# Editing a nanobody against 2-iminobutanoate/2-iminopropanoate deaminase

The target is a metazoan 2-iminobutanoate/2-iminopropanoate deaminase.

Target sequence: MTSLIKKVINSAKAPKAIGAYSQAVLVDRTIYISGQVGLDPSSGQLVPGGIVEETKQALTNIGEILKAADCTFSNVVKATILLTDIKDFGTVNEIYKQYFKGSFPARAAYQVAALPIGARVEIEAVAVKGPLTEASL

Starting nanobody, numbered sequentially rather than by an antibody scheme: QLQLVESGGGLVQPGGSLRLSCEASGFSIINFDLGWYRQAPGKQRELVAFIFTSLITIYADSVKGRFTISRDNAKNTVYLQMNSLRPEDTAIYYCAAYRFIDGTLYRYWGKGTPVTVSS

Predicted starting complex, target first:
């Protein structure tokens, strides 16, 4: 029996994992990316400016983690969007959709009672490493 | 080389109006999302209004119904029409432009234009 290899993925350009989690974990070809909030990795603080700034920063952090795994947003197959106010979903969606070409990932989005450090949005992703071919519809 | 230049700020009485303009040079705004932000003394910078390339707009709750953001891609300019101004609107107003390309967020800021609302 051959065991699967578990590889911890780290990017210096995304917020450091401080606690009982990794930025991302690669097993086989599947990359599980921890939920990202709008935390500026250089300052260690939540970006000011509200939901637009936080969403752009959260997606930037995901992008840096993907780069560290030799992936892009085209490798993302599942995303989960957590919001402290569901009324922000339209705004988040307008930003989010700019990050994908071709088909979109499978997605859940929902409201939660609170997010870490008072964040308004958290986004987690699952990606599959390697070239992916779009099937004809 | 790439610049956003705000204009139209100044001193105005409560209930008055101002129109801020922000002209881009060195790049075309057509593919950029654009926003107006403000920072009052001792406070964090906050979103005022935002307009996407799709023309969908977003406003802070504190300015809804009073402020209107618009863009004129042909003039390479984004506007903020500010009506029914209040002392709480006193701040430095900044123009921002955003574009996402291939995993990288490009963000440009103007130097700001001050707005003072007082009797």
């Amino acid at each position: 029996m051959t065991s699967l290899i578990k590889k911890v993925i780290n990017s210096a350009k995304a917020p450091k994992a401080i606690g009982a989690y990794s930025q991302a974990v690669l097993v086989d070809r599947t990359i599980y990316i921890s939920g990202q909030v709008g935390l500026d990795p250089s300052s260690g603080q939540l970006v000011p400016g509200g939901i637009v700034e936080e969403t752009k920063q959260a997606l930037t952090n995901i992008g840096e983690i993907l780069k560290a795994a030799d992936c892009t947003f085209s490798n993302v197959v599942k995303a989960t969007i957590l919001l402290t106010d569901i009324k922000d979903f339209g705004t988040v969606n307008e930003i989010y959709k700019q990050y994908f070409k071709g088909s979109f990932p499978a997605r859940a989005a929902y409201q939660v009672a609170a997010l870490p450090i008072g964040a308004r949005v958290e986004i987690e992703a699952v990606a599959v490493k390697g070239p992916l071919t779009e099937a004809s519809l | 080389q790439l610049q956003l230049v705000e204009s139209g700020g100044g001193l105005v009485q409560p209930g008055g109006s101002l129109r801020l303009s922000c002209e881009a040079s060195g790049f075309s705004i057509i593919n950029f999302d654009l926003g107006w932000y403000r920072q009052a003394p001792g406070k964090q910078r906050e979103l005022v209004a935002f307009i996407f390339t799709s023309l969908i707009t977003i406003y802070a709750d504190s300015v809804k119904g009073r402020f209107t953001i618009s863009r004129d891609n042909a003039k390479n300019t984004v506007y903020l029409q500010m009506n029914s101004l209040r002392p709480e609107d006193t701040a430095i107003y900044y123009c921002a432009a955003y574009r996402f390309i291939d995993g990288t967020l490009y963000r440009y800021w103007g130097k700001g234009t001050p707005v003072t609302v007082s009797s």

Every structure and outcome here comes from a computed prediction of the interface, and none is measured.

## The binder against the target's helices

Round 1 makes the binder edit F50L, which ranks worse than the starting design, our first baseline. F50 sits in CDR2 and rests against V52 on a target helix. Leucine is also hydrophobic, but the edited binder has no reliable predicted placement, so we can only infer that the broader aromatic ring covers this spot better.

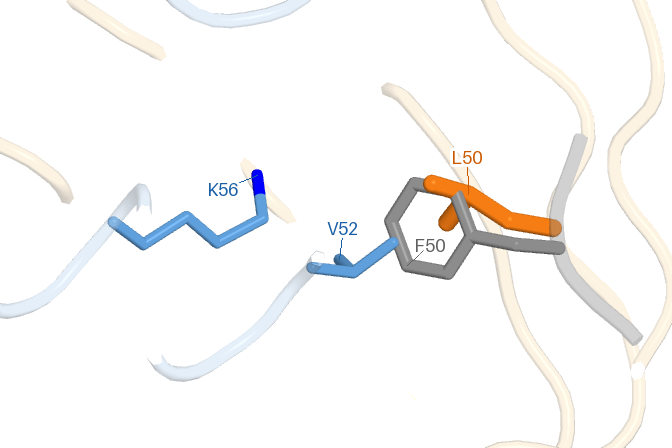
F50L beside target V52 and K56, with the old side chain in gray, the new one in orange and the target's residues in blue. Only one of the repeated predictions is pictured each time, with dashes for its possible hydrogen bonds; the text follows the consensus of the predictions, so the two can differ.

In round 2, Y98N in the binder's CDR3 is predicted to be damaging. The tyrosine hydrogen-bonds to target E53 and lies against both E53 and K56. Asparagine is shorter and uncharged, and it may give up those contacts without offering much in return. The modelled complex is too uncertain to confirm this, and the baseline stays as it is.

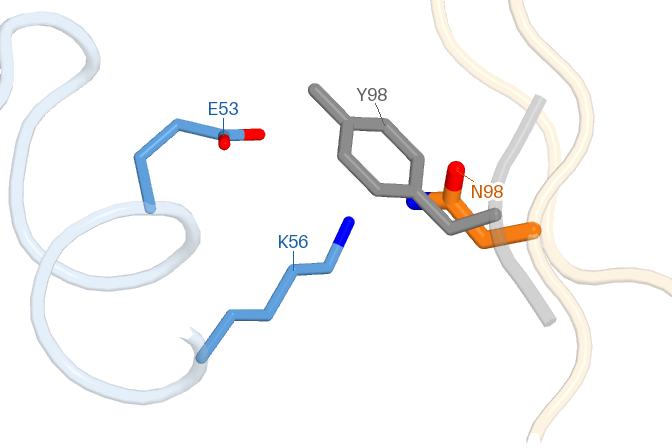
Y98N with target residues E53 and K56.

Round 3 tries I56H in CDR2, and the design ranks worse. The binder's I56 leans on target E94, whose side chain has a short hydrocarbon stretch beneath its charged tip. A flat, polar histidine may suit that surface less well than isoleucine does, although there is no dependable geometry for the variant to check this against.

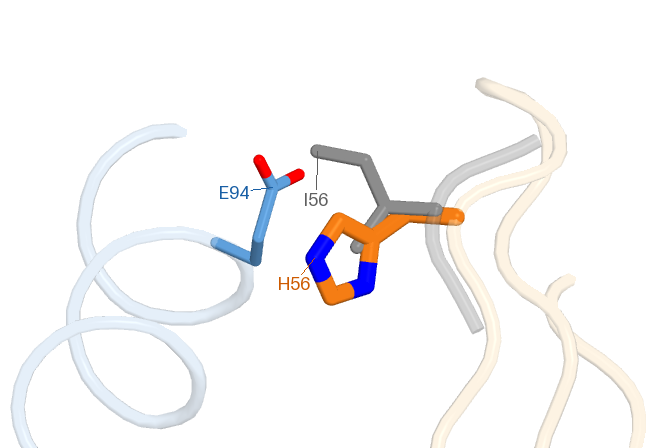
I56H next to target E94.

Round 4 brings Y98D, which is predicted to be advantageous and becomes the new baseline. The tyrosine's hydrogen bond and packing give way to a salt bridge between the aspartate and target K56. The comparison with Y98N is useful: asparagine and aspartate are nearly the same size, so the negative charge is the likely reason for their opposite outcomes.

The surrounding interface shifts too. Binder L47 now meets target G49, binder I58 reaches target V52, and binder R107 ends up near the like charge of target K56. Meanwhile binder D33 loses its salt bridge to that lysine, binder R45 its backbone hydrogen bond to target G49, and binder F100 its contact with target F73. The better ranking reflects this whole exchange.

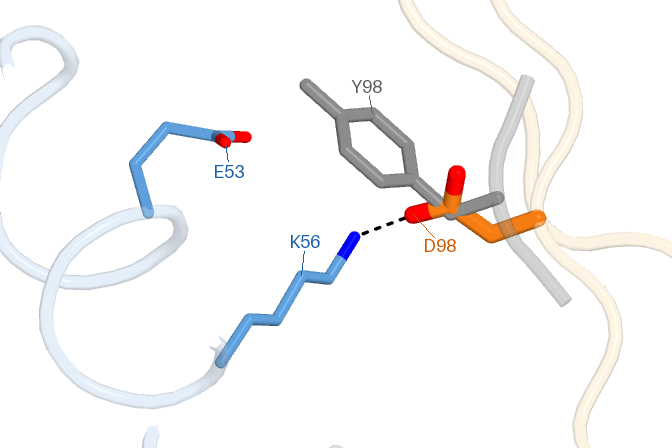
Y98D with target residues E53 and K56.

## The CDR loops along the target's E94 helix

In round 5, F52R ranks far worse than the new baseline. The binder's F52, in CDR2, lies across target E94 and I95. Arginine might look like a natural partner for the glutamate, but the prediction no longer settles on a clear binding arrangement. A flexible, charged side chain is probably a poor substitute for a ring covering the hydrophobic I95.

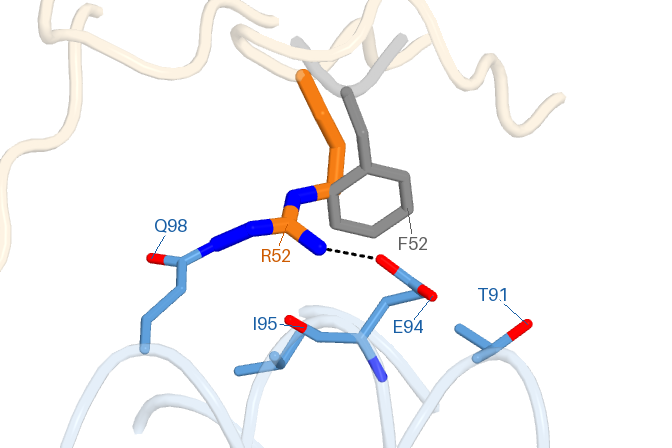
F52R among target residues T91, E94, I95 and Q98.

S54M, the edit in round 6, is predicted to be severely damaging. In the baseline, this CDR2 serine forms a hydrogen bond with target E94. Methionine removes the hydroxyl and adds a long nonpolar chain next to a charged group. Either change could matter, and the variant's structure is too doubtful to separate them.

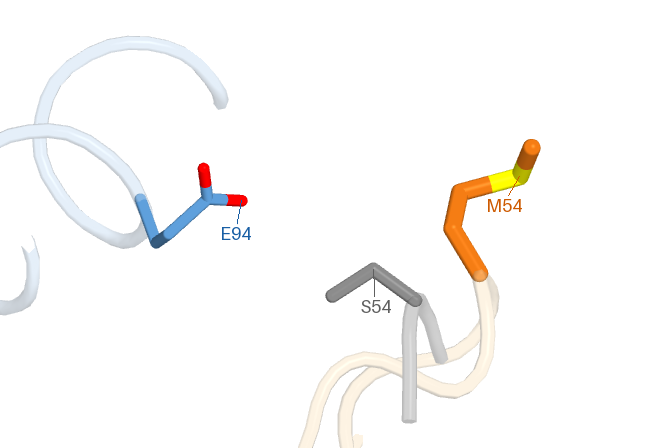
S54M next to target E94.

Round 7 tests S54H at the same position, and it ranks worse. Histidine hydrogen-bonds to target E94 just as serine does, so the contacts alone do not explain the drop. Keeping a polar partner for the glutamate may be why the penalty is milder than with methionine, while the ring's bulk may still be a poor fit.

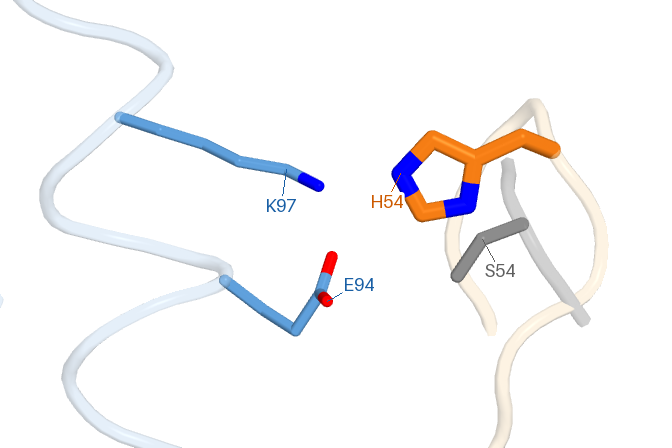
S54H with target residues E94 and K97.

With D33G in round 8, the design ranks worse. The binder's D33, in CDR1, no longer pairs with target K56 in this baseline, but it still hydrogen-bonds to target Q98. Glycine has no side chain to make that bond, and it also loosens the backbone. Both are plausible costs, though the variant cannot be placed on the target with confidence.

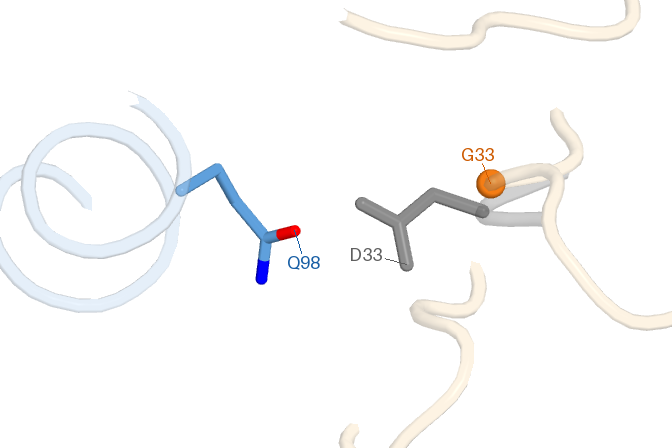
D33G beside target Q98.

Round 9 makes the edit F52H, which is predicted to be strongly damaging. Histidine keeps a flat ring where the binder's phenylalanine covers target E94 and I95, yet no trustworthy complex emerges. Taken with F52R, this suggests that the position needs a sizeable hydrophobic surface, which a smaller, polar ring does not supply.

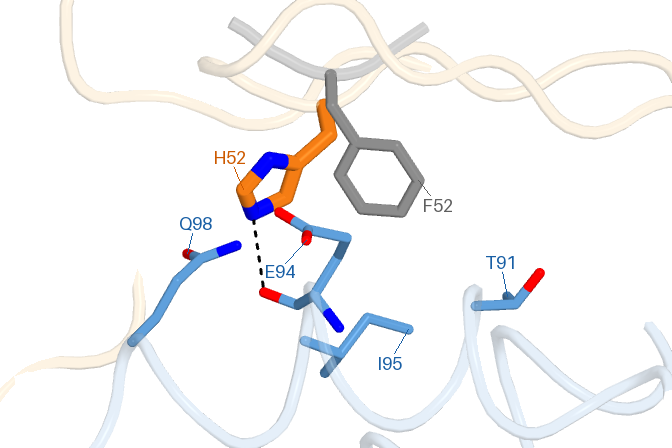
F52H among target residues T91, E94, I95 and Q98.

In round 10, the CDR3 edit G103H ranks worse. The binder's G103 only grazes target F73 and Y99, so there is little direct contact to lose. With histidine there, the binder's position becomes uncertain, and the contacts offer no clear reason why.

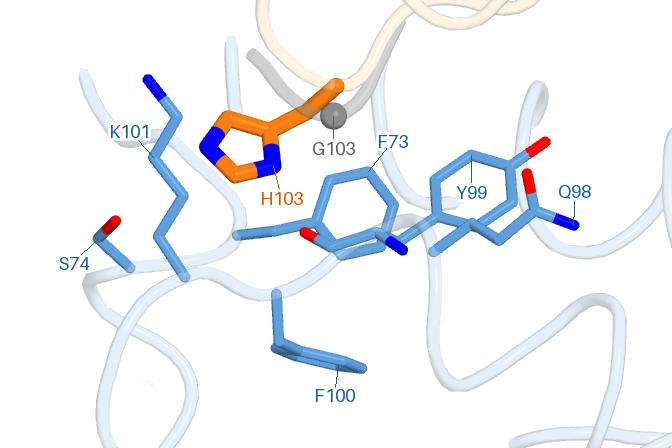
G103H with the target's F73, S74, Q98, Y99, F100 and K101.

Round 11 introduces S54R, and it is predicted to be damaging. The serine's hydrogen bond to target E94 becomes a salt bridge, but the arginine also brings its positive charge close to target K97, which may offset the gain. Methionine, histidine and arginine all rank below serine, so the simplest inference is that this site favors a small polar side chain.

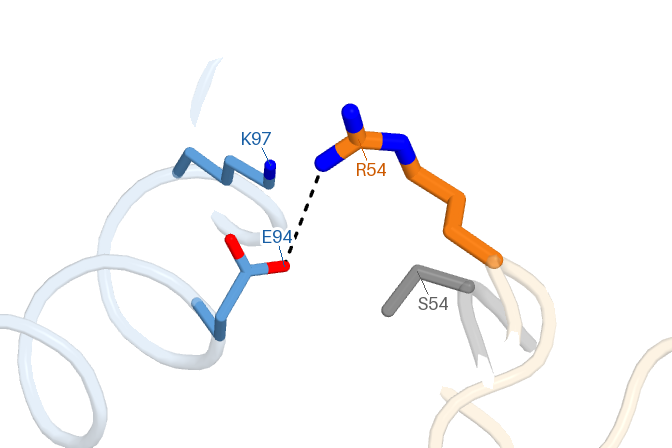
S54R with target residues E94 and K97.

F52P, in round 12, ranks far worse. Proline takes away the ring that lies over target E94 and I95, and it constrains the CDR2 backbone as well. As with arginine and histidine, the prediction finds no convincing way to seat the binder. Such different replacements share the loss of phenylalanine, which points to its packing as the thing that matters.

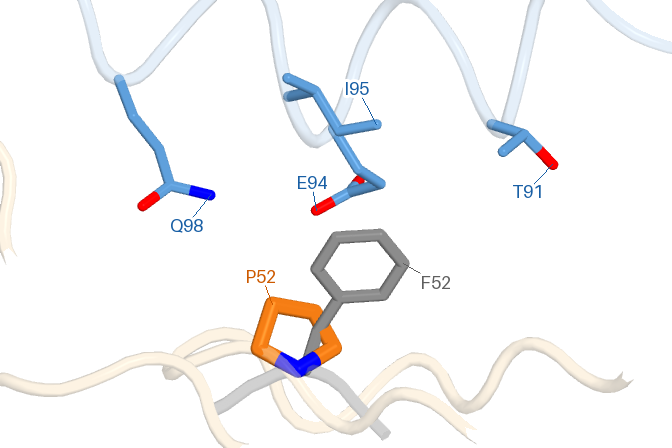
F52P among target residues T91, E94, I95 and Q98.

## CDR2 between target V52 and T91

Round 13 makes the edit I58V, which ranks better and joins Y98D in the baseline. The binder's I58 touches target V52 and T91, spanning two helices, and valine keeps the same partners with one carbon fewer. The contacts therefore do not account for the gain. The shorter branched side chain may simply fit the space more comfortably.

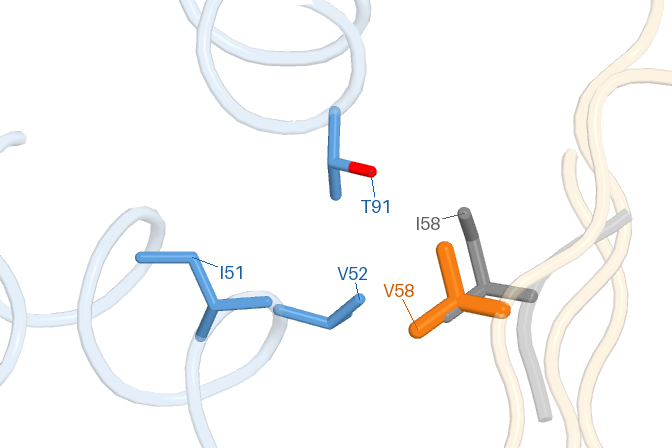
I58V with target residues I51, V52 and T91.

## CDR3 near target F73, Y99 and K101

In round 14, G103F is predicted to be tolerated, ranking about level with the baseline. Where the binder's glycine just brushes target F73 and Y99, phenylalanine settles against both and also reaches target T72. The added contact brings no clear benefit, and the edit is not carried forward. It does suggest that bulk alone cannot explain the result for G103H, although that edit was made on an earlier baseline.

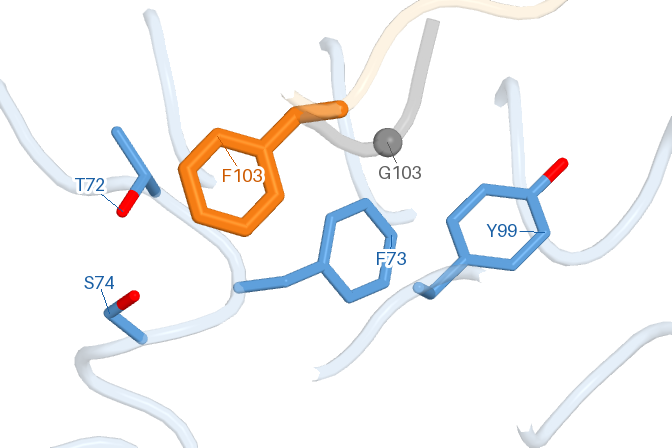
G103F with target residues T72, F73, S74 and Y99.

Round 15 tries G103P, and the ranking is essentially unchanged. Proline sits against target T72 and F73. Elsewhere, binder F50 gains contact with target K56 and binder F100 with target F73, while binder D102 trades its salt bridge to target K101 for packing against target T72. The contacts rearrange without a net advantage, so the baseline keeps glycine.

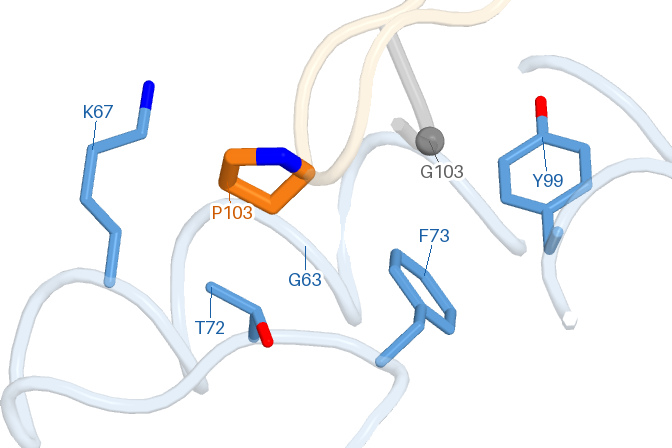
G103P with target residues G63, K67, T72, F73 and Y99.

In round 16, the binder edit F100V ranks far better and is carried into the baseline. Phenylalanine at this CDR3 position rests on target Q98 and Y99, and the much smaller valine does the same. The new contact appears elsewhere, between binder F50 and target K56. One reading is that removing the ring lets the surfaces settle together more closely. However, the same F50 contact appears with G103P and brings no gain there, so it is unlikely to explain such a large effect alone.

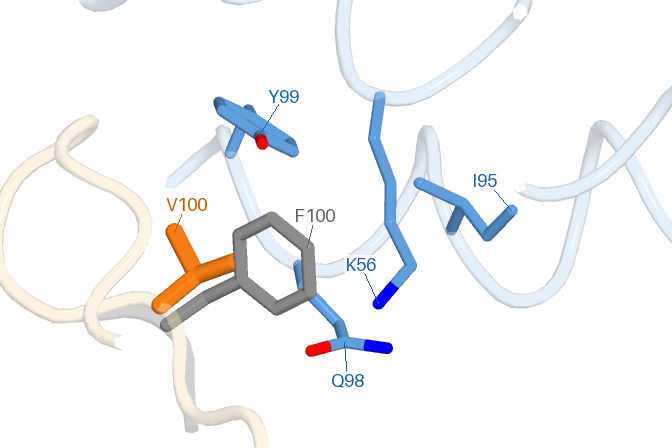
F100V among target residues K56, I95, Q98 and Y99.

D102E, in round 17, ranks about the same as the updated baseline and is not kept. The binder's D102 forms a salt bridge with K101 in a target loop. Glutamate carries the same charge on a longer arm, yet makes only glancing contact with the lysine. Loosening this pair appears to cost little.

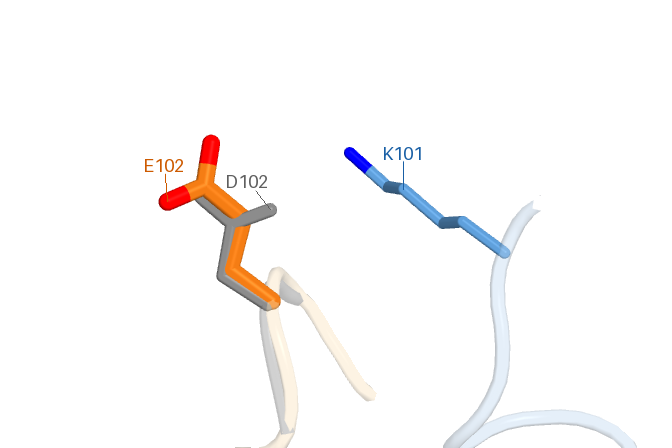
D102E beside target K101.

Round 18 makes the edit D102G, which is predicted to be tolerated, with no real change in rank. The salt bridge to target K101 disappears, and glycine makes no consistent contact with the target. Together with D102E and G103P, this suggests that the bridge contributes little, perhaps because water competes well for these charges. The baseline retains D102.

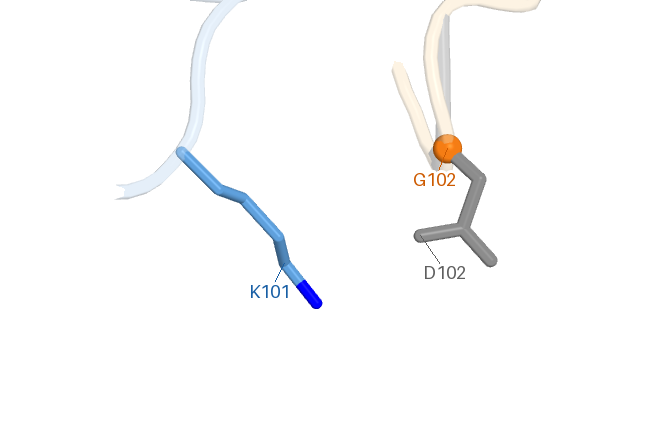
D102G beside target K101.

## The interface as a whole

The best design carries I58V/Y98D/F100V. It ranks far better than the starting nanobody, and its interface is predicted with confidence.

Final sequence: QLQLVESGGGLVQPGGSLRLSCEASGFSIINFDLGWYRQAPGKQRELVAFIFTSLITVYADSVKGRFTISRDNAKNTVYLQMNSLRPEDTAIYYCAADRVIDGTLYRYWGKGTPVTVSS

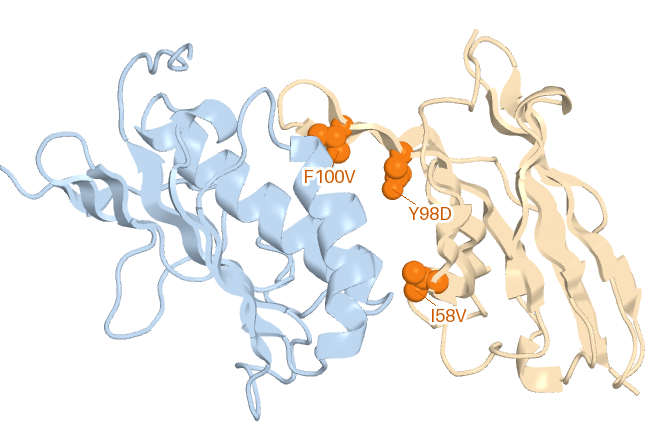
The whole final complex, with the target in pale blue, the binder in pale orange and the side chains that differ from the start as orange spheres.

The predictions favor a binder that engages two target helices, one bearing V52, E53 and K56 and the other running from T91 to Y99. At the first, they favor complementary charge: an aspartate at binder position 98 pairs with target K56 and ranks above both tyrosine and asparagine. Binder F50 adds aromatic packing against target V52 and K56, for which leucine is a poorer choice. In the model, binder R107 and Y37 make polar contacts with target E53, binder L105 lies against target K56, and framework residues Q44 and L47 meet the target loop at P48 and G49. Those binder positions are never edited, so their preferences remain open.

At the second helix, the predictions favor phenylalanine at binder position 52, where every replacement tried is strongly damaging. Around it they prefer a small hydrogen-bonding serine at 54 and a hydrophobic isoleucine at 56, both facing target E94, with an aspartate at 33 for target Q98. Compact valines rank above the larger hydrophobic residues they replace at binder positions 58 and, especially, 100. Binder positions 102 and 103 are more forgiving, apart from histidine at 103.

The edits to avoid, on these predictions, are those that strip the phenylalanines from CDR2, enlarge binder S54, put histidine in place of binder I56 or remove the side chain of binder D33. Adding arginine near target E94 is also disfavored at both positions tried: in the models, that glutamate is better served by close packing and a small polar neighbor than by an opposite charge.